Designing a nanobody against translation initiation factor IF-3

The target was translation initiation factor IF-3 from Cbunavirus, with this sequence: MNRKTIRAKDVPALQCKTGFIVQRAEADYTIVIRKPNLGEEFQLVDADGKPVSFMSIETAARLLRHIPIRDMRLQML

The starting nanobody, numbered sequentially along its chain, was: EVQLVESGGGVVQPGRSLRLSCAASGFTFSEYGVHWVRQAPGKGLEWIGNIFFGGFADYNPSLKSLVTISRDDSTNTLYLQMNSLRAEDTAIYYCAKPEGTIPDTRDPGLFKYWGKGTLVTVSS

Predicted starting complex, target first:
Amino acid sequence: MNRKTIRAKDVPALQCKTGFIVQRAEADYTIVIRKPNLGEEFQLVDADGKPVSFMSIETAARLLRHIPIRDMRLQML
Amino acid sequence: EVQLVESGGGVVQPGRSLRLSCAASGFTFSEYGVHWVRQAPGKGLEWIGNIFFGGFADYNPSLKSLVTISRDDSTNTLYLQMNSLRAEDTAIYYCAKPEGTIPDTRDPGLFKYWGKGTLVTVSS
Repeated sequence: MNRKTIRAKDVPALQCKTGFIVQRAEADYTIVIRKPNLGEEFQLVDADGKPVSFMSIETAARLLRHIPIRDMRLQML
Repeated sequence: EVQLVESGGGVVQPGRSLRLSCAASGFTFSEYGVHWVRQAPGKGLEWIGNIFFGGFADYNPSLKSLVTISRDDSTNTLYLQMNSLRAEDTAIYYCAKPEGTIPDTRDPGLFKYWGKGTLVTVSS
């Protein structure tokens, strides 16, 4: 698939960004970072290129805040 | 090969503090969550907490006031600081990680990589 990827260490270099907590299934959430100007989306991945997933919205939100990203949105199934 | 090696266990008196270490190798330590788990004699595994990449920690609510998890990415070392130890804290303490991309699981049955454990005995 052609969605770009990003590792957490590289997120601070993005400007004007929003963090989406995206539900894929029950207790399975991923994070997508979007740049508002161009509509580019970046899947947050680990060092192996696999999507970082979370069992809870709370934990995903805590990671976004720590990066930091404060503009957060939820995409529920 | 993923390796996790715990150290720092021993016999301590009630009310004292102890810091455990976990030396990590074989993966990009700074980009994965690593967990502390313990097993008291005759009991099941109890998840203590983890520390995510980026350095924030998540804790078992029942243990949150007693423990602090931290990491040193320059030495690939995970720490568990335990304070005001009680006899019920006697256990084998393990560091562990899941395979791949589920850094916030609290179910030790999903962890693939484990250290051998370090024994902490709290006794007068």

Every structure and binding effect described here was predicted by a model, and none was measured in an experiment.

The first variant carried F56T/G100N, in CDR2 and CDR3, and predicted affinity decreased. Neither it nor the starting nanobody could be placed reliably on the target, so there were no contacts to explain the difference. The starting design remained the incumbent, the best so far and the base for the next variant.

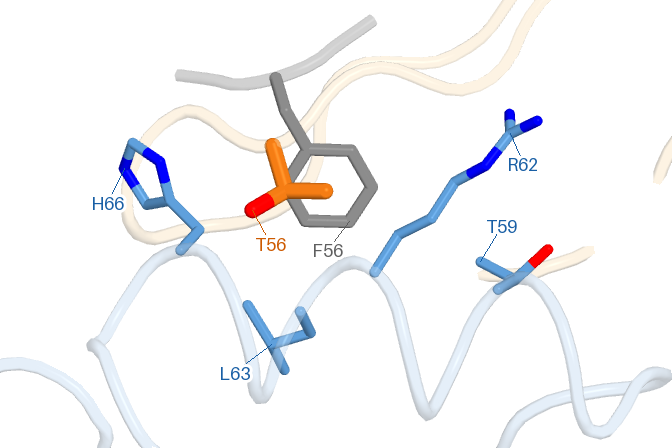
F56T beside target T59, R62, L63 and H66, with the old side chain in gray, the new one in orange and target residues in blue. Throughout, dashed lines are the polar contacts of just the one model drawn; the discussion ignores those that don't recur across predictions.

D58N/P103V was predicted to strengthen binding, and it became the incumbent. A credible complex now appeared. In CDR2, N58 hydrogen-bonded to target R62, while in CDR3, V103 lay against target F54 and paired its backbone with that of target S53. Proline has no backbone NH and restricts the shape of a loop, so valine may have freed CDR3 to make this pairing, although the two mutations were never separated.

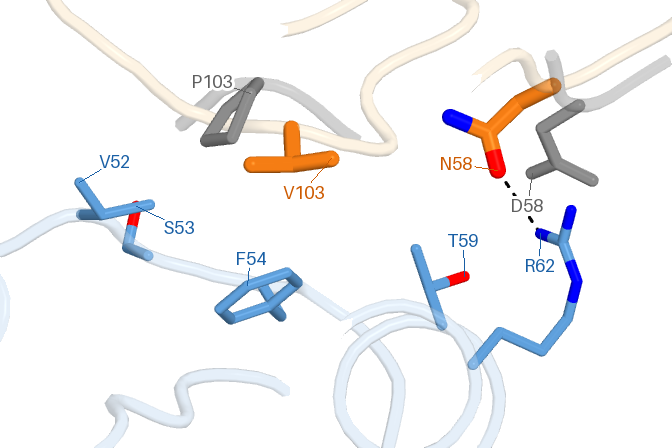
P103V and D58N with target V52, S53, F54, T59 and R62.

With E31D, in CDR1, predicted affinity increased. The glutamate had formed a salt bridge with target R7 and a hydrogen bond to the backbone of target A47. Aspartate kept both and also rested against target D46. Nearby, binder Y32 moved its hydrogen bond from target D48 to D46, and binder T101 moved its own from target D46 to the P51 backbone. The shorter acid perhaps let the loops fit more closely, and it was carried forward.

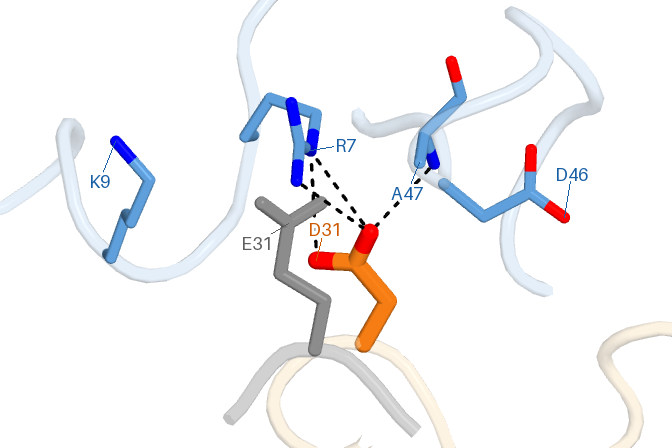
E31D among target R7, K9, D46 and A47.

A57T, in CDR2, left predicted affinity essentially unchanged. Alanine and threonine both bonded to target R62 through their backbone, an interaction that asks little of the side chain. Some hydrogen bonds around binder Y32 and T101 rearranged without evident benefit, and the incumbent stayed.

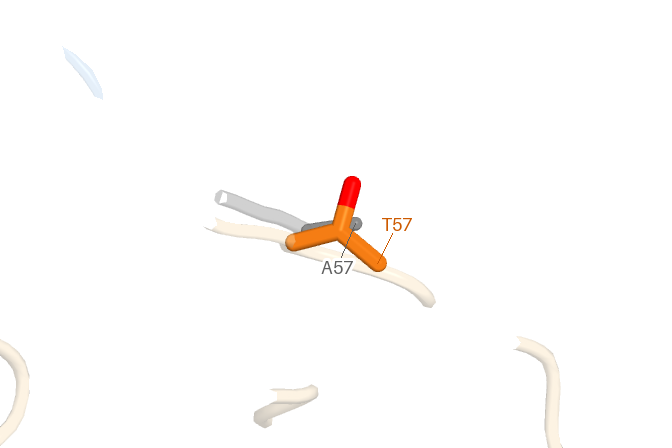
A57T, with no target residue near enough to be drawn.

The combination A57T/P98A/T105L/R106T was predicted to be advantageous, and all four mutations were kept. Their own contacts did not explain why. Binder position 57 held the same backbone bond, position 105 still only grazed target M55, and positions 98 and 106 had no lasting contact before or after. Elsewhere, binder Y32 switched its hydrogen bonding to target D48, binder T101 regained a bond to target D46, and binder F52 lost touch with target L63. Since A57T alone had been neutral, a change in the shape of CDR3 was one plausible cause.

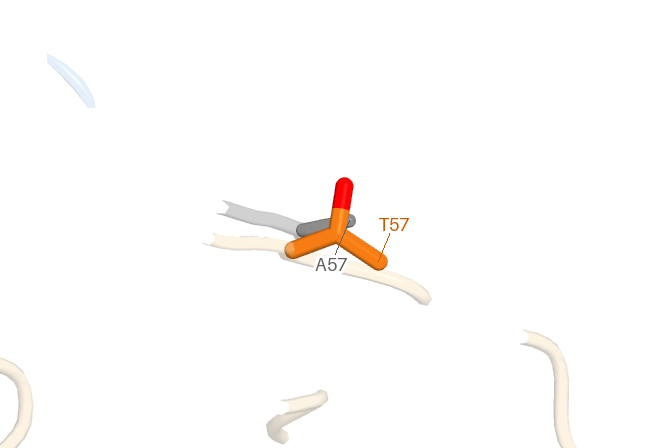
The A57T site in the four-mutation variant, with no target residue close enough to show.

T101Y, in CDR3, was predicted to be severely damaging and was discarded. Threonine had touched target D46 and V52 and hydrogen-bonded to D46. Tyrosine preserved the V52 contact and the backbone pairing with target S53, but lost both interactions with D46. Each side chain has a hydroxyl, yet tyrosine carries it at the far end of a large ring, probably too far out to serve the same partner.

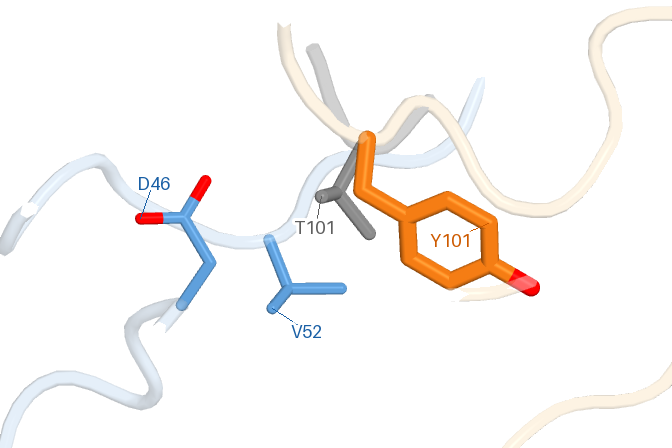
T101Y next to target D46 and V52.

Next came L105A, which was predicted to be tolerated, with no gain. Leucine had only brushed target M55, and alanine did the same, suggesting that the larger hydrophobic side chain added little. Contacts shifted around binder Y32, F52 and T101 to no net effect, and the incumbent kept its leucine.

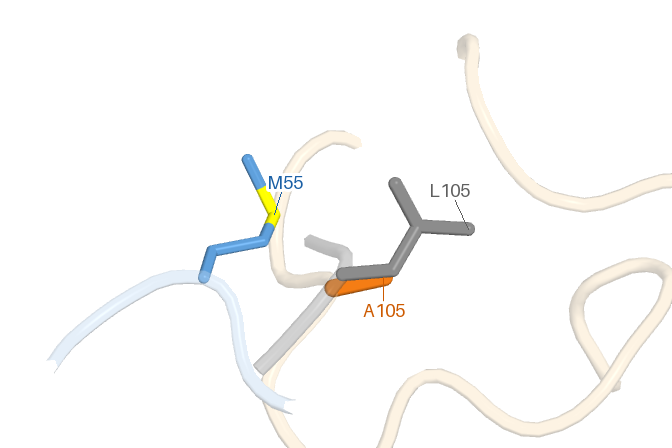
L105A beside target M55.

G33A, in CDR1, increased predicted affinity and joined the incumbent. Neither glycine nor alanine made a persistent contact with the target, so the effect was presumably indirect. Binder F52 now settled against target V52 and L63, while binder Y32 gave up a bond to the backbone of target D48. An added methyl group can stiffen a backbone or fill a small internal gap, and either might have helped to position the F52 ring.

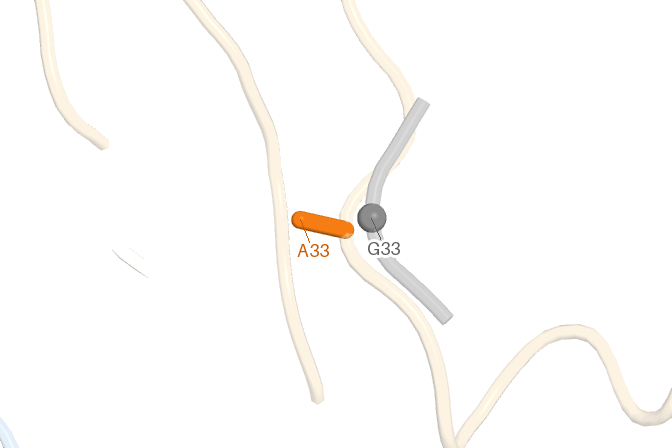
G33A, with no target residue within drawing distance.

The reversion D31E made no appreciable difference to predicted affinity. Glutamate retained the salt bridge to target R7 and the bond to the target A47 backbone. It lost close packing with R7 and D46, while binder T28 gained contact with target A47 and binder Y32 recovered its bond to the target D48 backbone. Aspartate stayed, but its earlier advantage seemed to depend on the surrounding sequence, since either acid served here.

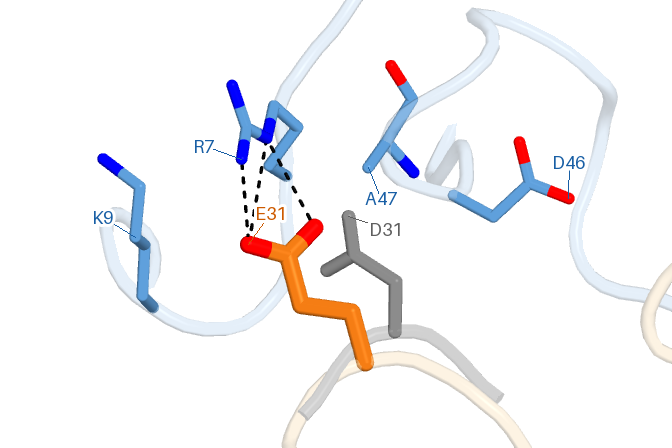
D31E with target R7, K9, D46 and A47.

For F29I/D31E/A33N/V103F, predicted affinity decreased sharply, and the incumbent stood. Binder positions 29 and 33 still made no stable contact, and E31 kept its salt bridge but lacked the bond to target A47. Binder F103 maintained valine's contacts and reached further, to target V52 and L63, the very residues that binder F52 now ceased to touch. The new ring may have displaced F52, or asparagine at 33 may have disturbed its support. With these mutations made together, the cause remained open.

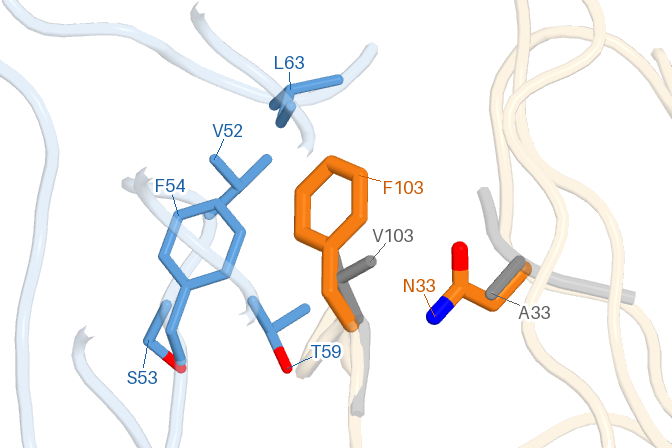
V103F and A33N with target V52, S53, F54, T59 and L63.

G54L, in CDR2, was predicted to be tolerated but no better, and was not adopted. The backbone hydrogen bond to target H66 survived, and leucine added a contact with target I67. Its neighbour, binder F53, left target K9 for L63 and I67. The extra hydrophobic contact apparently did no more than offset this rearrangement.

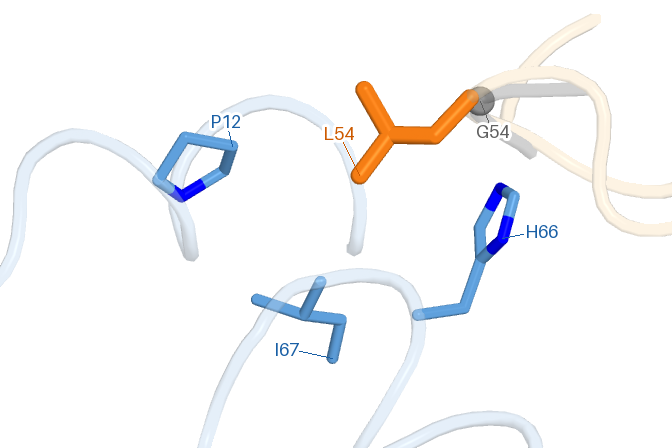
G54L near target P12, H66 and I67.

D31K/Y32F/F56E/D104K was predicted to weaken binding greatly and was rejected. The model no longer found a dependable binding position, so only the old contacts offered clues. Lysine at 31 put a positive charge where an acid had paired with target R7, and Y32F removed the hydroxyl suited to bonding with target D48. F56E replaced a ring lying along the target helix with a charge. Binder D104 had hydrogen-bonded to the backbone of target M55 and S56 and the side chains of target S56 and T59, a site unlikely to suit lysine. Any of these could have contributed.

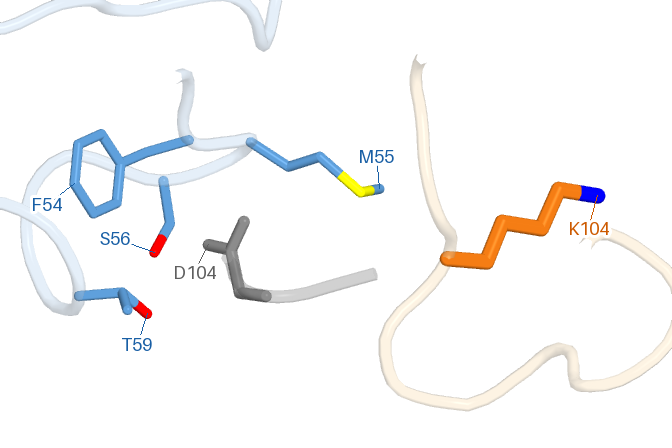
D104K, with the variant laid onto the earlier design's pose, beside target F54, M55, S56 and T59.

F56H/N58W/I102K/V103I brought a large decrease in predicted affinity and was also set aside. Again there was no trustworthy complex to inspect. In the incumbent, binder F56 had covered target T59, R62, L63 and H66, binder N58 had bonded to R62, and binder I102 and V103 had rested on target M55 and F54. A more polar ring, a bulky tryptophan, a charge beside methionine and a slightly larger branched side chain were all possible liabilities, and none could be singled out.

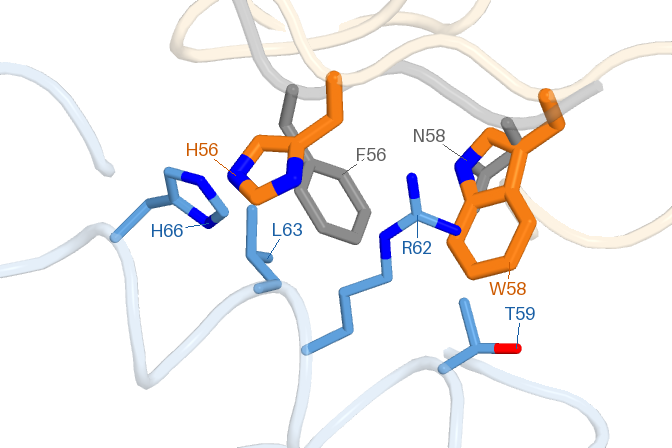
F56H and N58W with target T59, R62, L63 and H66.

Restoring alanine with T57A was predicted neither to strengthen nor to weaken binding. The backbone bond to target R62 persisted, in agreement with the earlier test of A57T alone. Threonine remained in the incumbent, although its side chain appeared dispensable.

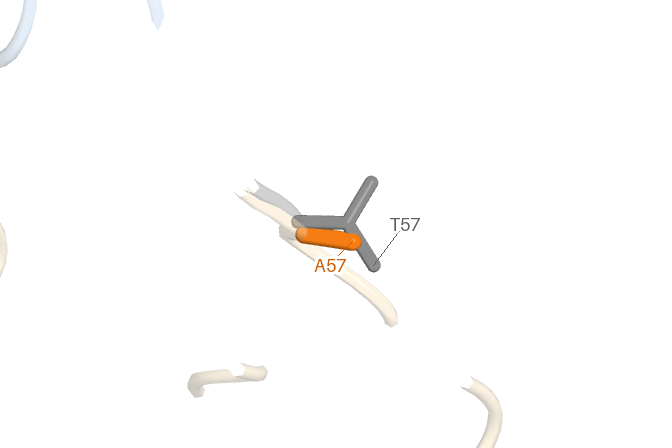
T57A, with no target residue close enough to appear.

F56T, on its own, was predicted to be highly damaging. Phenylalanine had spread across target T59, R62, L63 and H66, with its backbone bonded to H66. Threonine touched only R62, and the backbone bond disappeared as well. This suggested that the broad ring both covered the helix surface and held CDR2 in place for hydrogen bonding. Phenylalanine was retained.

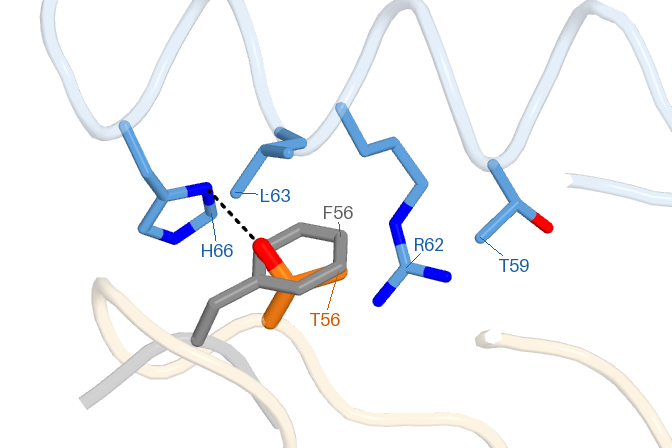
F56T against target T59, R62, L63 and H66.

With G54Q, predicted affinity held steady, and glycine stayed. Glutamine made the same backbone bond to target H66 and added nothing else. Glycine, leucine and glutamine had thus fared alike, so this position seemed to contribute mainly through its backbone.

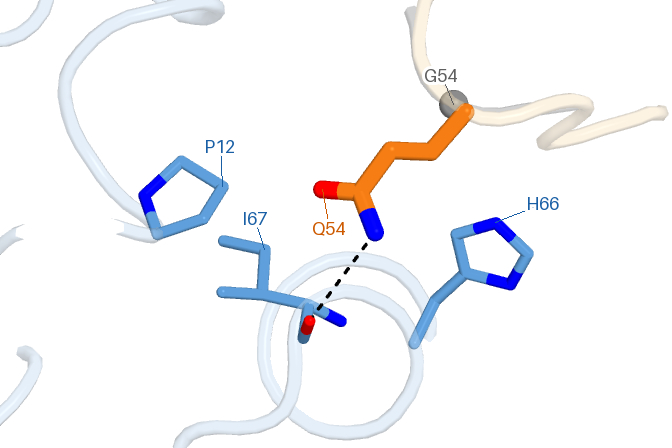
G54Q beside target P12, H66 and I67.

F52N/N58S/D104L/L105F was predicted to weaken binding severely, leaving the incumbent in place. The variant could not be positioned with confidence. F52N removed the ring that had met target V52 and L63, and N58S shortened a hydrogen-bond partner of target R62. Leucine at 104 could not reproduce aspartate's bonds to target M55, S56 and T59, while L105F added bulk at the fringe of the interface. Losing D104 or F52 looked costly on chemical grounds, but neither was tested alone.

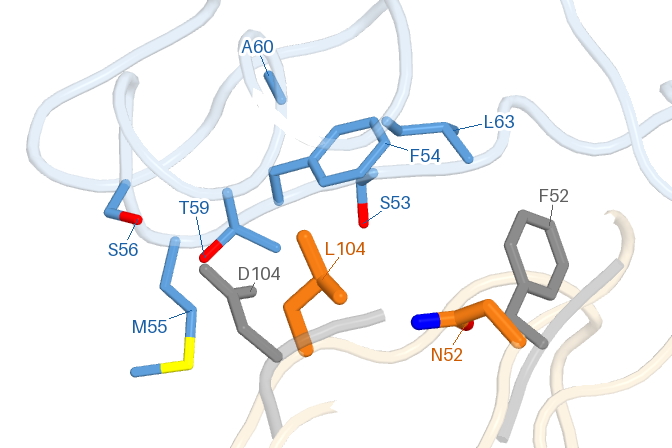
D104L and F52N, with the variant laid onto the earlier design's pose, among target S53, F54, M55, S56, T59, A60 and L63.

The best design overall carried E31D/G33A/A57T/D58N/P98A/P103V/T105L/R106T. It had a confidently modelled interface and a predicted affinity far above that of the start, and its sequence was: EVQLVESGGGVVQPGRSLRLSCAASGFTFSDYAVHWVRQAPGKGLEWIGNIFFGGFTNYNPSLKSLVTISRDDSTNTLYLQMNSLRAEDTAIYYCAKAEGTIVDLTDPGLFKYWGKGTLVTVSS

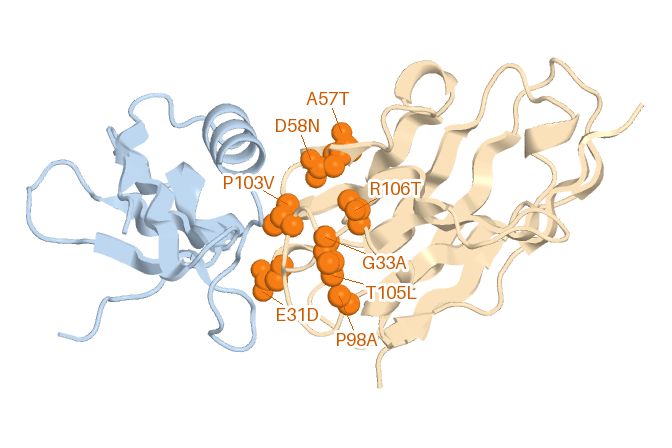
The whole final complex, with the target in pale blue, the binder in pale orange and the side chains that differ from the start as orange spheres.

Taken together, the predictions favored a binder that met the target's helix with aromatic rings and its loops with compact side chains and hydrogen bonds. In CDR2, the clearest preference was for phenylalanine at 56, lying across target T59, R62, L63 and H66. Binder F52 covered target V52 and L63, binder F53 met target A8 and K9, and binder N58 offered a polar partner to target R62. Binder positions 54 and 57 bonded through their backbones and accepted the side chains tried.

In CDR3, the favored arrangement paired the backbones of T101 and V103 with target S53. It placed a small hydroxyl-bearing residue at 101 beside target D46, hydrophobic residues at 102 and 103 against target M55 and F54, and aspartate at 104 among the hydrogen-bond donors of target M55, S56 and T59. In CDR1, the predictions favored an acid at 31 facing target R7 and alanine over glycine at 33, with Y32 bonding to target D48.

The clearest things to avoid were shrinking binder F56 to threonine and enlarging T101 to tyrosine, each of which greatly decreased predicted affinity by itself. The predictions also disfavored combinations that reversed the binder's charges at 31 and 104, made 52 or 102 polar, or put a large ring at 58 or 103, although the share of each mutation in those losses remained unknown.